Scientist: The target is an endonuclease from Ignisphaera aggregans. Its site combines helices, strands and loops, with hydrophobic side chains among charged ones. The binder is a nanobody, and numbering is sequential along each chain.

Target: MLYSESVIIERLTKKLLALGYDVYSNFKYMGLEFDVMAIEPSKELQRPLVHIFEVKVRAKSRIIDQIEKRLELADYLYVVVPYRLYPWILKKINNLVGVVIYKNDELFVFKTPIFIGNGHRLLTQITSR

Starting binder: QVQLVESGGGLVQAGGSLRLSCAASGYTSDIYAMGWFRQAPGKEREGVAAMNIDNGNTLYADSVKGRFTISRDKGKNTVYLQMDSLKPEDTATYYCAAELGGTWPRGFTQWGQGTQVTVSS

The predicted pose of the binder on its target:
Amino acid sequence: MLYSESVIIERLTKKLLALGYDVYSNFKYMGLEFDVMAIEPSKELQRPLVHIFEVKVRAKSRIIDQIEKRLELADYLYVVVPYRLYPWILKKINNLVGVVIYKNDELFVFKTPIFIGNGHRLLTQITSR
Amino acid sequence: QVQLVESGGGLVQAGGSLRLSCAASGYTSDIYAMGWFRQAPGKEREGVAAMNIDNGNTLYADSVKGRFTISRDKGKNTVYLQMDSLKPEDTATYYCAAELGGTWPRGFTQWGQGTQVTVSS
Repeated sequence: MLYSESVIIERLTKKLLALGYDVYSNFKYMGLEFDVMAIEPSKELQRPLVHIFEVKVRAKSRIIDQIEKRLELADYLYVVVPYRLYPWILKKINNLVGVVIYKNDELFVFKTPIFIGNGHRLLTQITSR
Repeated sequence: QVQLVESGGGLVQAGGSLRLSCAASGYTSDIYAMGWFRQAPGKEREGVAAMNIDNGNTLYADSVKGRFTISRDKGKNTVYLQMDSLKPEDTATYYCAAELGGTWPRGFTQWGQGTQVTVSS
């Protein structure tokens, strides 16, 4: 079954909002567009945490380059794919990047992301609005 | 605060079957999903099967689809992995894991100790 990016973005956004995140979709910064960005309050850090989700519905080799450009701007970075791209996607991405699998309106995080710690670079763009 | 205990691993010949069990205890009301992961020596841990505990929706890795079945008991606190038509490539340590709703999207953060499955040719 083929899934559109917009269906996955909508489902992801609804889930994150229900969990209490501030959510931004199709956010643009420095020539990049971010499919979904979520802001998590954190009491242990003196700032919120920035989660970036990039939705990919087709198996294309340039996924690696697209994901790598976002490492410098996130605290946590994820690729979100339809289930048919797993485990192929796991073999293609940076070890820091989480993997979220979409199937039949369900989202499963099959690879936990590793903390990057760069989200402060985007927070000034959000708070200056 | 969630404990997961696996059982059912062992040695089996290719073409054989095993059934893994995972019992969850503790603060299980926060479990959103339960799943099975595996790790062979020198390889990354990979997801094999998962189930949303409330609605029963399932997901399988392509490498096990049609051969492995995840299921649950009536209480939703125990999940199983029925593994049929086993191949030597299925040899790995198998881990039960739980994904908590309150820590999403950090994924499966609760893990069992692992159980070894060895498939001889």

Colleague: Every structure and binding effect here comes from computation, with no experiment behind it. Each design is made from, and compared with, the best so far, the incumbent.

Scientist: The binder's N52, in CDR2, hydrogen-bonds to the target's E106. Is N52R something I'd regret ordering, binding-wise?

Colleague: Not really; predicted binding is about unchanged, so the incumbent stays. Arginine forms a salt bridge with E106 but sits near the target's positive R11, so attraction and repulsion may cancel.

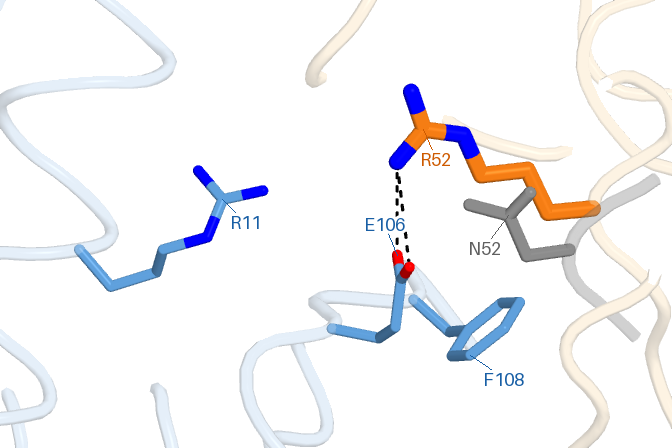
N52R with the old side chain gray, the new one orange, and target residues R11, E106 and F108 blue. The close-ups each come from a single predicted structure, whose polar contacts are dashed; the discussion ignores those that don't recur across predictions.

Scientist: The binder's own F108, in CDR3, rests against the target's V109 and F110. True or false: F108L would outperform the incumbent.

Colleague: False, it is predicted to underperform badly. No reliable bound arrangement emerges. Leucine is still hydrophobic, but perhaps cannot cover this strand as a broad, flat ring does.

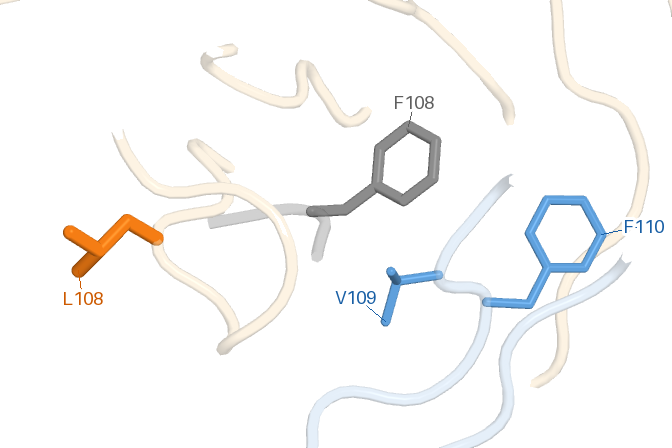
F108L overlaid on the incumbent's pose, with target V109 and F110.

Scientist: E99, in CDR3, hydrogen-bonds to the backbone of the target's V109. Is this binder improved by E99R?

Colleague: It appears not; predicted binding worsens sharply, and the binder's placement becomes uncertain. Arginine is longer and reverses the charge, and either could be the trouble.

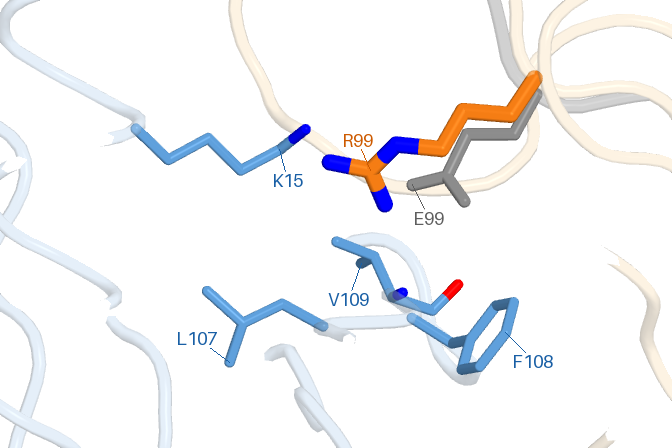
E99R overlaid on the incumbent's pose, with target K15, L107, F108 and V109.

Scientist: Would E99D, shortening the side chain that bonds to the target's V109, make the binder better?

Colleague: Probably, yes. Predicted binding improves, and this becomes the incumbent. D99 has no consistent target contact, so contacts don't explain the gain. A short acid may simply suit the loop better than either longer residue.

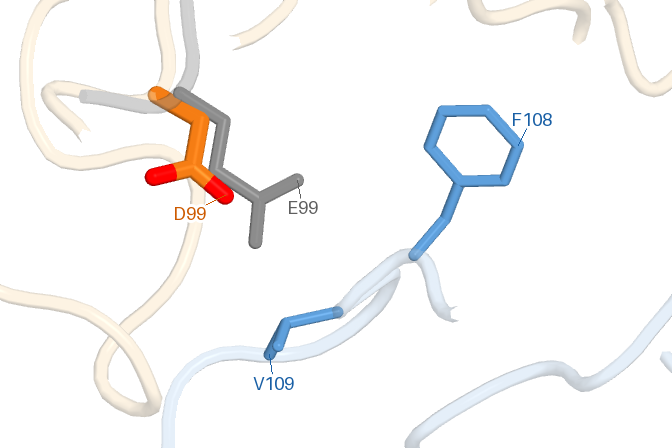
E99D with target F108 and V109.

Scientist: W104, in CDR3, lies against the target's L12, K15, L16, L19, L107 and V109, and its backbone bonds to Y21. What is the expected outcome of W104Q?

Colleague: Likely improved binding, so Q104 joins D99 in the incumbent. Glutamine only grazes the target's L19 and Y21. Meanwhile the binder's P105 trades target F53 and Y78 for packing on L19, and the binder's R106 reaches target P113. Removing the bulky ring may let the loop settle differently.

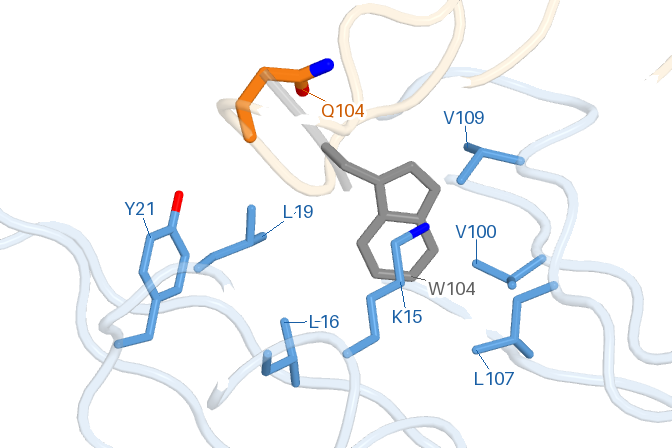
W104Q with target K15, L16, L19, Y21, L107 and V109.

Scientist: The binder's P105 now nestles among the target's L16, L19, Y21 and H51. Would I regret ordering P105L?

Colleague: Probably; predicted binding gets much worse. Leucine meets the target's K15, L16 and F53, with a backbone bond to Y78. The backbone bond to target T112 passes from the binder's F108 to R106. A longer side chain may push the loop out of place.

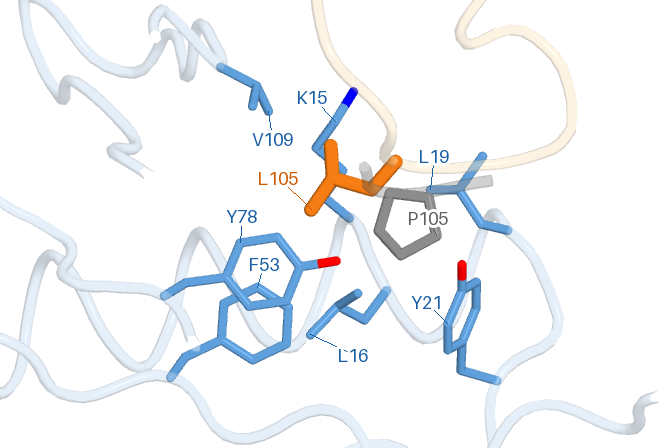
P105L with target K15, L16, L19, Y21, F53 and Y78.

Scientist: True or false: P105V, in that same hydrophobic patch, would beat the incumbent.

Colleague: False, they roughly tie in the predictions, and proline stays. Valine touches the target's L16, Y21, H51 and F53. Compact hydrophobic bulk seems to matter more than proline's ring itself.

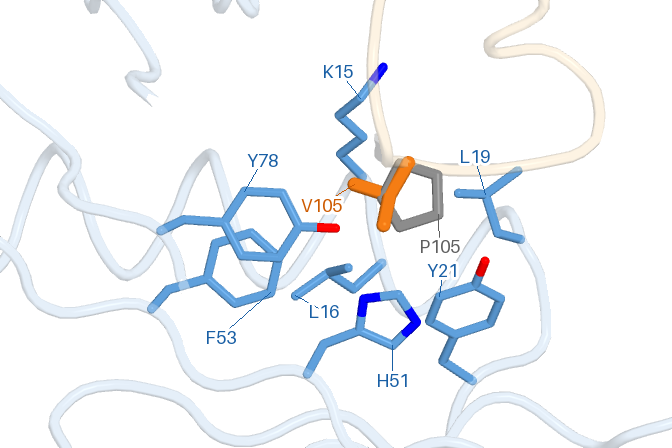
P105V with target L16, L19, Y21, H51 and F53.

Scientist: L59, in CDR2, sits against the target's Y83, I101, F108 and F110. Is the binder improved by L59G?

Colleague: It appears not; computed binding falls steeply, with no dependable pose. Glycine has no side chain, so it probably leaves this hydrophobic cluster uncovered and may loosen the backbone.

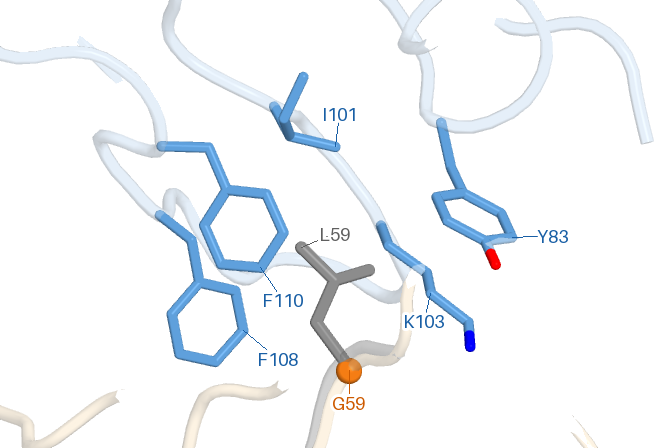
L59G overlaid on the incumbent's pose, with target Y83, I101, F108 and F110.

Scientist: The binder's L59 covers that cluster, while G107, in CDR3, brushes the target's V109 and T112. Would L59Q with G107S make the binder better?

Colleague: Probably not; predicted binding looks far worse, and the docking is uncertain. A polar amide may suit the cluster poorly, or serine may crowd the loop. This design cannot separate the two.

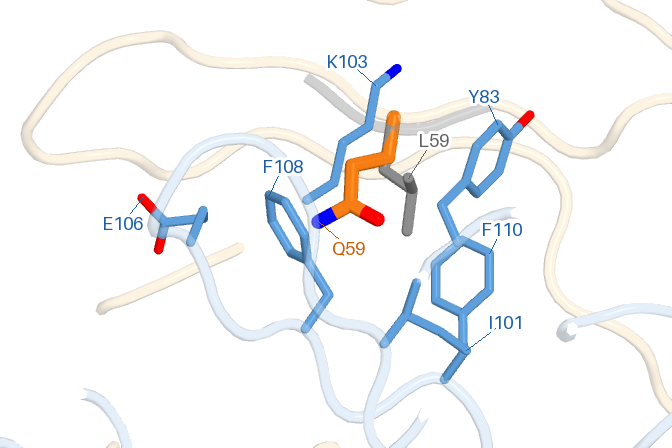
L59Q overlaid on the incumbent's pose, with target Y83, I101, F108 and F110.

Scientist: Give me the expected outcome of G107A alone, at that light contact with the target's V109 and T112.

Colleague: Binding is likely to be severely impaired, and there is no trustworthy pose to inspect. Alanine adds only a methyl group, which suggests either very little room or a backbone shape that needs glycine.

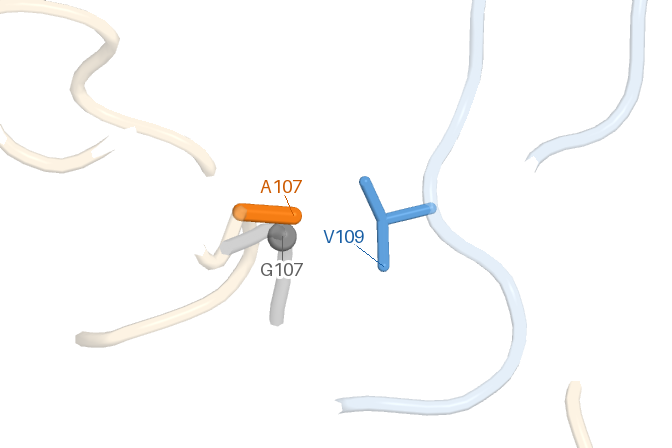
G107A with target V109.

Scientist: A33, in CDR1, currently makes no lasting contact, and G101, in CDR3, skims the target's L19. Is A33Y with G101R something I'd regret ordering?

Colleague: No, it improves predicted binding, and both mutations enter the incumbent. Y33 lies against the target's E106, L107 and F108, hydrogen-bonding to E106 and the L107 backbone. R101 still only skims L19. Elsewhere, the binder's R106 gains a bond to target Y76, while its Y32 loses one to E106. Tyrosine offers the more visible explanation, but neither mutation is tested alone.

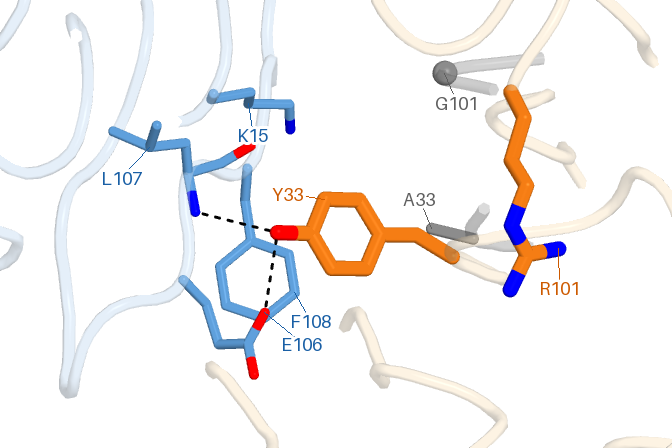
A33Y and G101R with target K15, E106, L107 and F108.

Scientist: True or false: Y33I, replacing that ring on the target's E106, L107 and F108, would outperform the incumbent.

Colleague: False, it is expected to underperform. Isoleucine keeps only the contact with target F108, and the binder's N57 loses its bond to E106, although Y32 regains one. Tyrosine's reach and hydroxyl probably supply what hydrophobicity alone cannot.

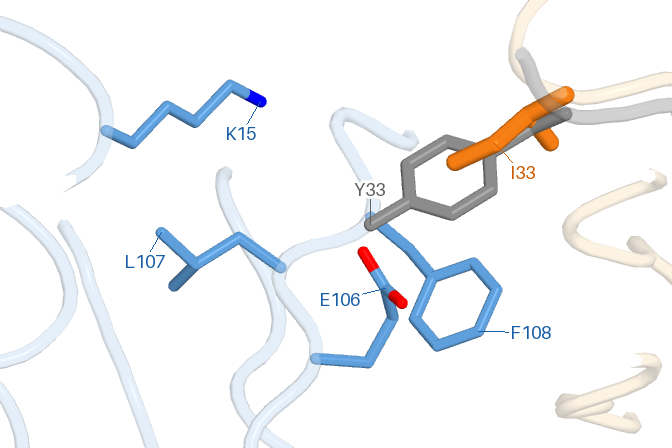
Y33I with target K15, E106, L107 and F108.

Scientist: The binder's Q104 now leans on the target's K15 and L19. Is the design improved by Q104L?

Colleague: It appears not; modelled binding worsens greatly. Leucine keeps target L19 and adds a backbone bond to Y21, while the binder's P105 swaps L19 for Y78. Tryptophan shows a similar arrangement, so hydrophobic residues here may favor a poorer loop position.

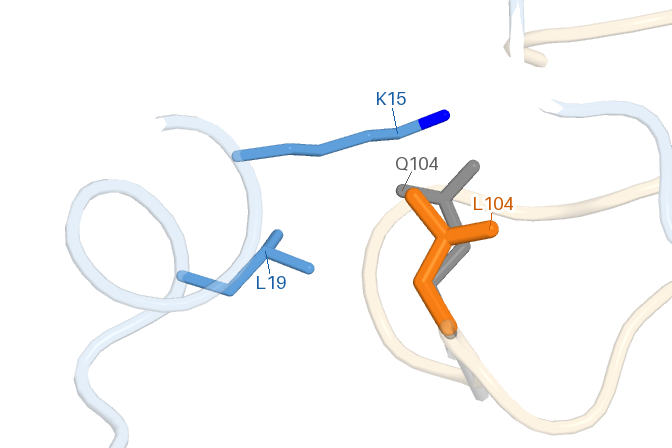
Q104L with target K15 and L19.

Scientist: The binder's N52 still bonds to the target's E106. Would N52Y make the binder better?

Colleague: Probably not; the prediction is far worse. Tyrosine touches E106 without hydrogen-bonding to it. The binder also loses N55's bond to E106 and T58's backbone bond to target K103, and its K65 comes near that same positive lysine. A rigid ring may disrupt a polar network that flexible arginine can fit into.

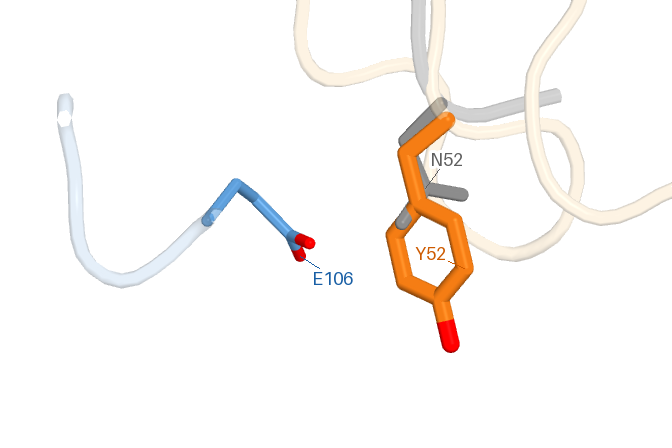
N52Y with target E106.

Scientist: Back at the binder's Q104, against the target's K15 and L19, what is the expected outcome of Q104E?

Colleague: Likely impaired binding relative to the incumbent. Glutamate makes only glancing contact with the target's L19 and Y21, and no salt bridge with K15 appears. An unpaired charge beside a hydrophobic surface may cost more than a neutral amide.

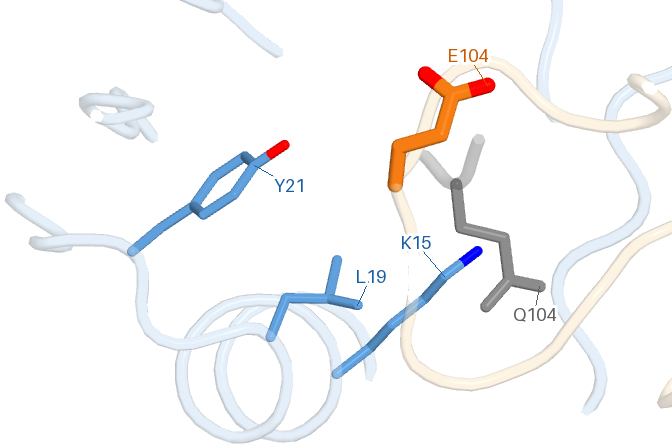
Q104E with target K15, L19 and Y21.

Scientist: The binder's P105 contacts the target's L16, L19, Y21, H51 and F53. Its neighbor R106 forms a salt bridge with target E40 and bonds to Y76. Would I regret ordering P105N with R106E?

Colleague: Probably; predicted binding drops sharply, and no convincing complex forms. Asparagine would put a polar group in a hydrophobic patch, and glutamate would face another acid. Either or both could be responsible.

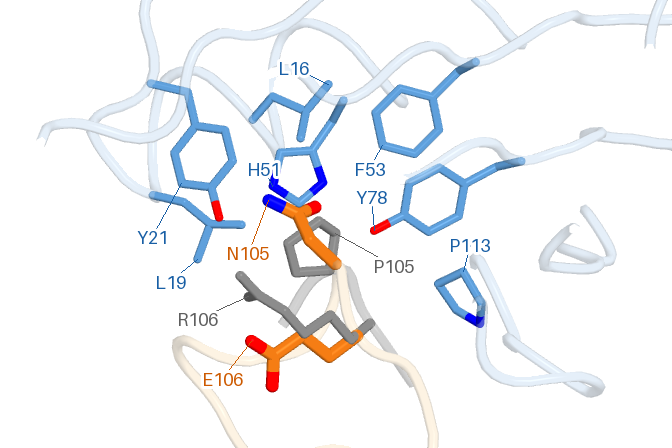
P105N and R106E overlaid on the incumbent's pose, with target L16, L19, Y21, H51, F53 and P113.

Scientist: Y32, in CDR1, now lightly touches the target's R11, K15 and E106. True or false: Y32F would outperform the incumbent.

Colleague: False, they are predicted to be about level, so tyrosine stays. Phenylalanine still grazes the target's K15 and E106. With its bond to E106 already gone, the hydroxyl seems dispensable.

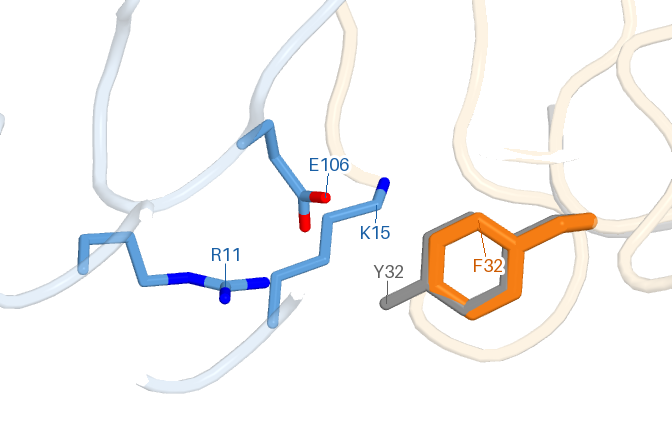
Y32F with target R11, K15 and E106.

Scientist: Which design is best overall?

Colleague: The one carrying A33Y, E99D, G101R and W104Q. Its predicted binding is far better than the starting binder's, and its interface is modelled with confidence.

Final binder: QVQLVESGGGLVQAGGSLRLSCAASGYTSDIYYMGWFRQAPGKEREGVAAMNIDNGNTLYADSVKGRFTISRDKGKNTVYLQMDSLKPEDTATYYCAADLRGTQPRGFTQWGQGTQVTVSS

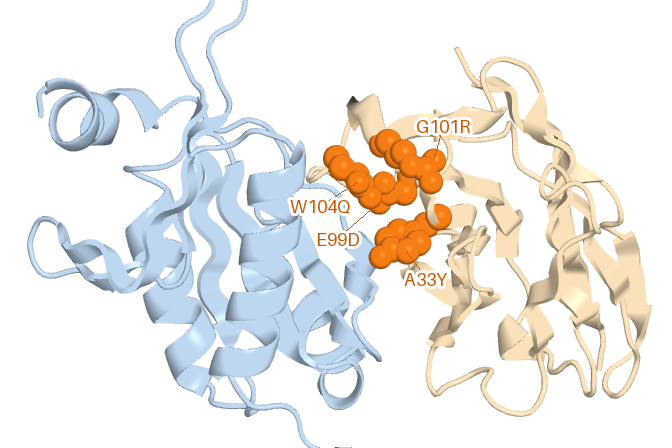
The whole final complex, with the target pale blue, the binder pale orange and the side chains that differ from the start as orange spheres.

Scientist: So what does this target want from a binder?

Colleague: The predictions favor covering two hydrophobic patches with well-sized side chains. The binder's L59 covers the one around target F108 and F110, alongside its unmutated F37 and A50. A compact proline or valine at binder position 105 fits the one around target L16, Y21 and F53.

Around the target's E106, they favor hydrogen bonds from the binder's Y33, N52, N55 and N57. In CDR3, they favor a short acid at 99, neutral polar glutamine at 104, glycine at 107 and phenylalanine at 108. The binder's R106 pairs with target E40, though it is never changed alone.

They argue against glycine at binder position 59, tyrosine at 52, isoleucine at 33, arginine at 99, leucine at 105 or 108, and even a methyl at 107. At 104, tryptophan, leucine and glutamate all trail glutamine, so touching more of the target does not by itself mean better predicted binding.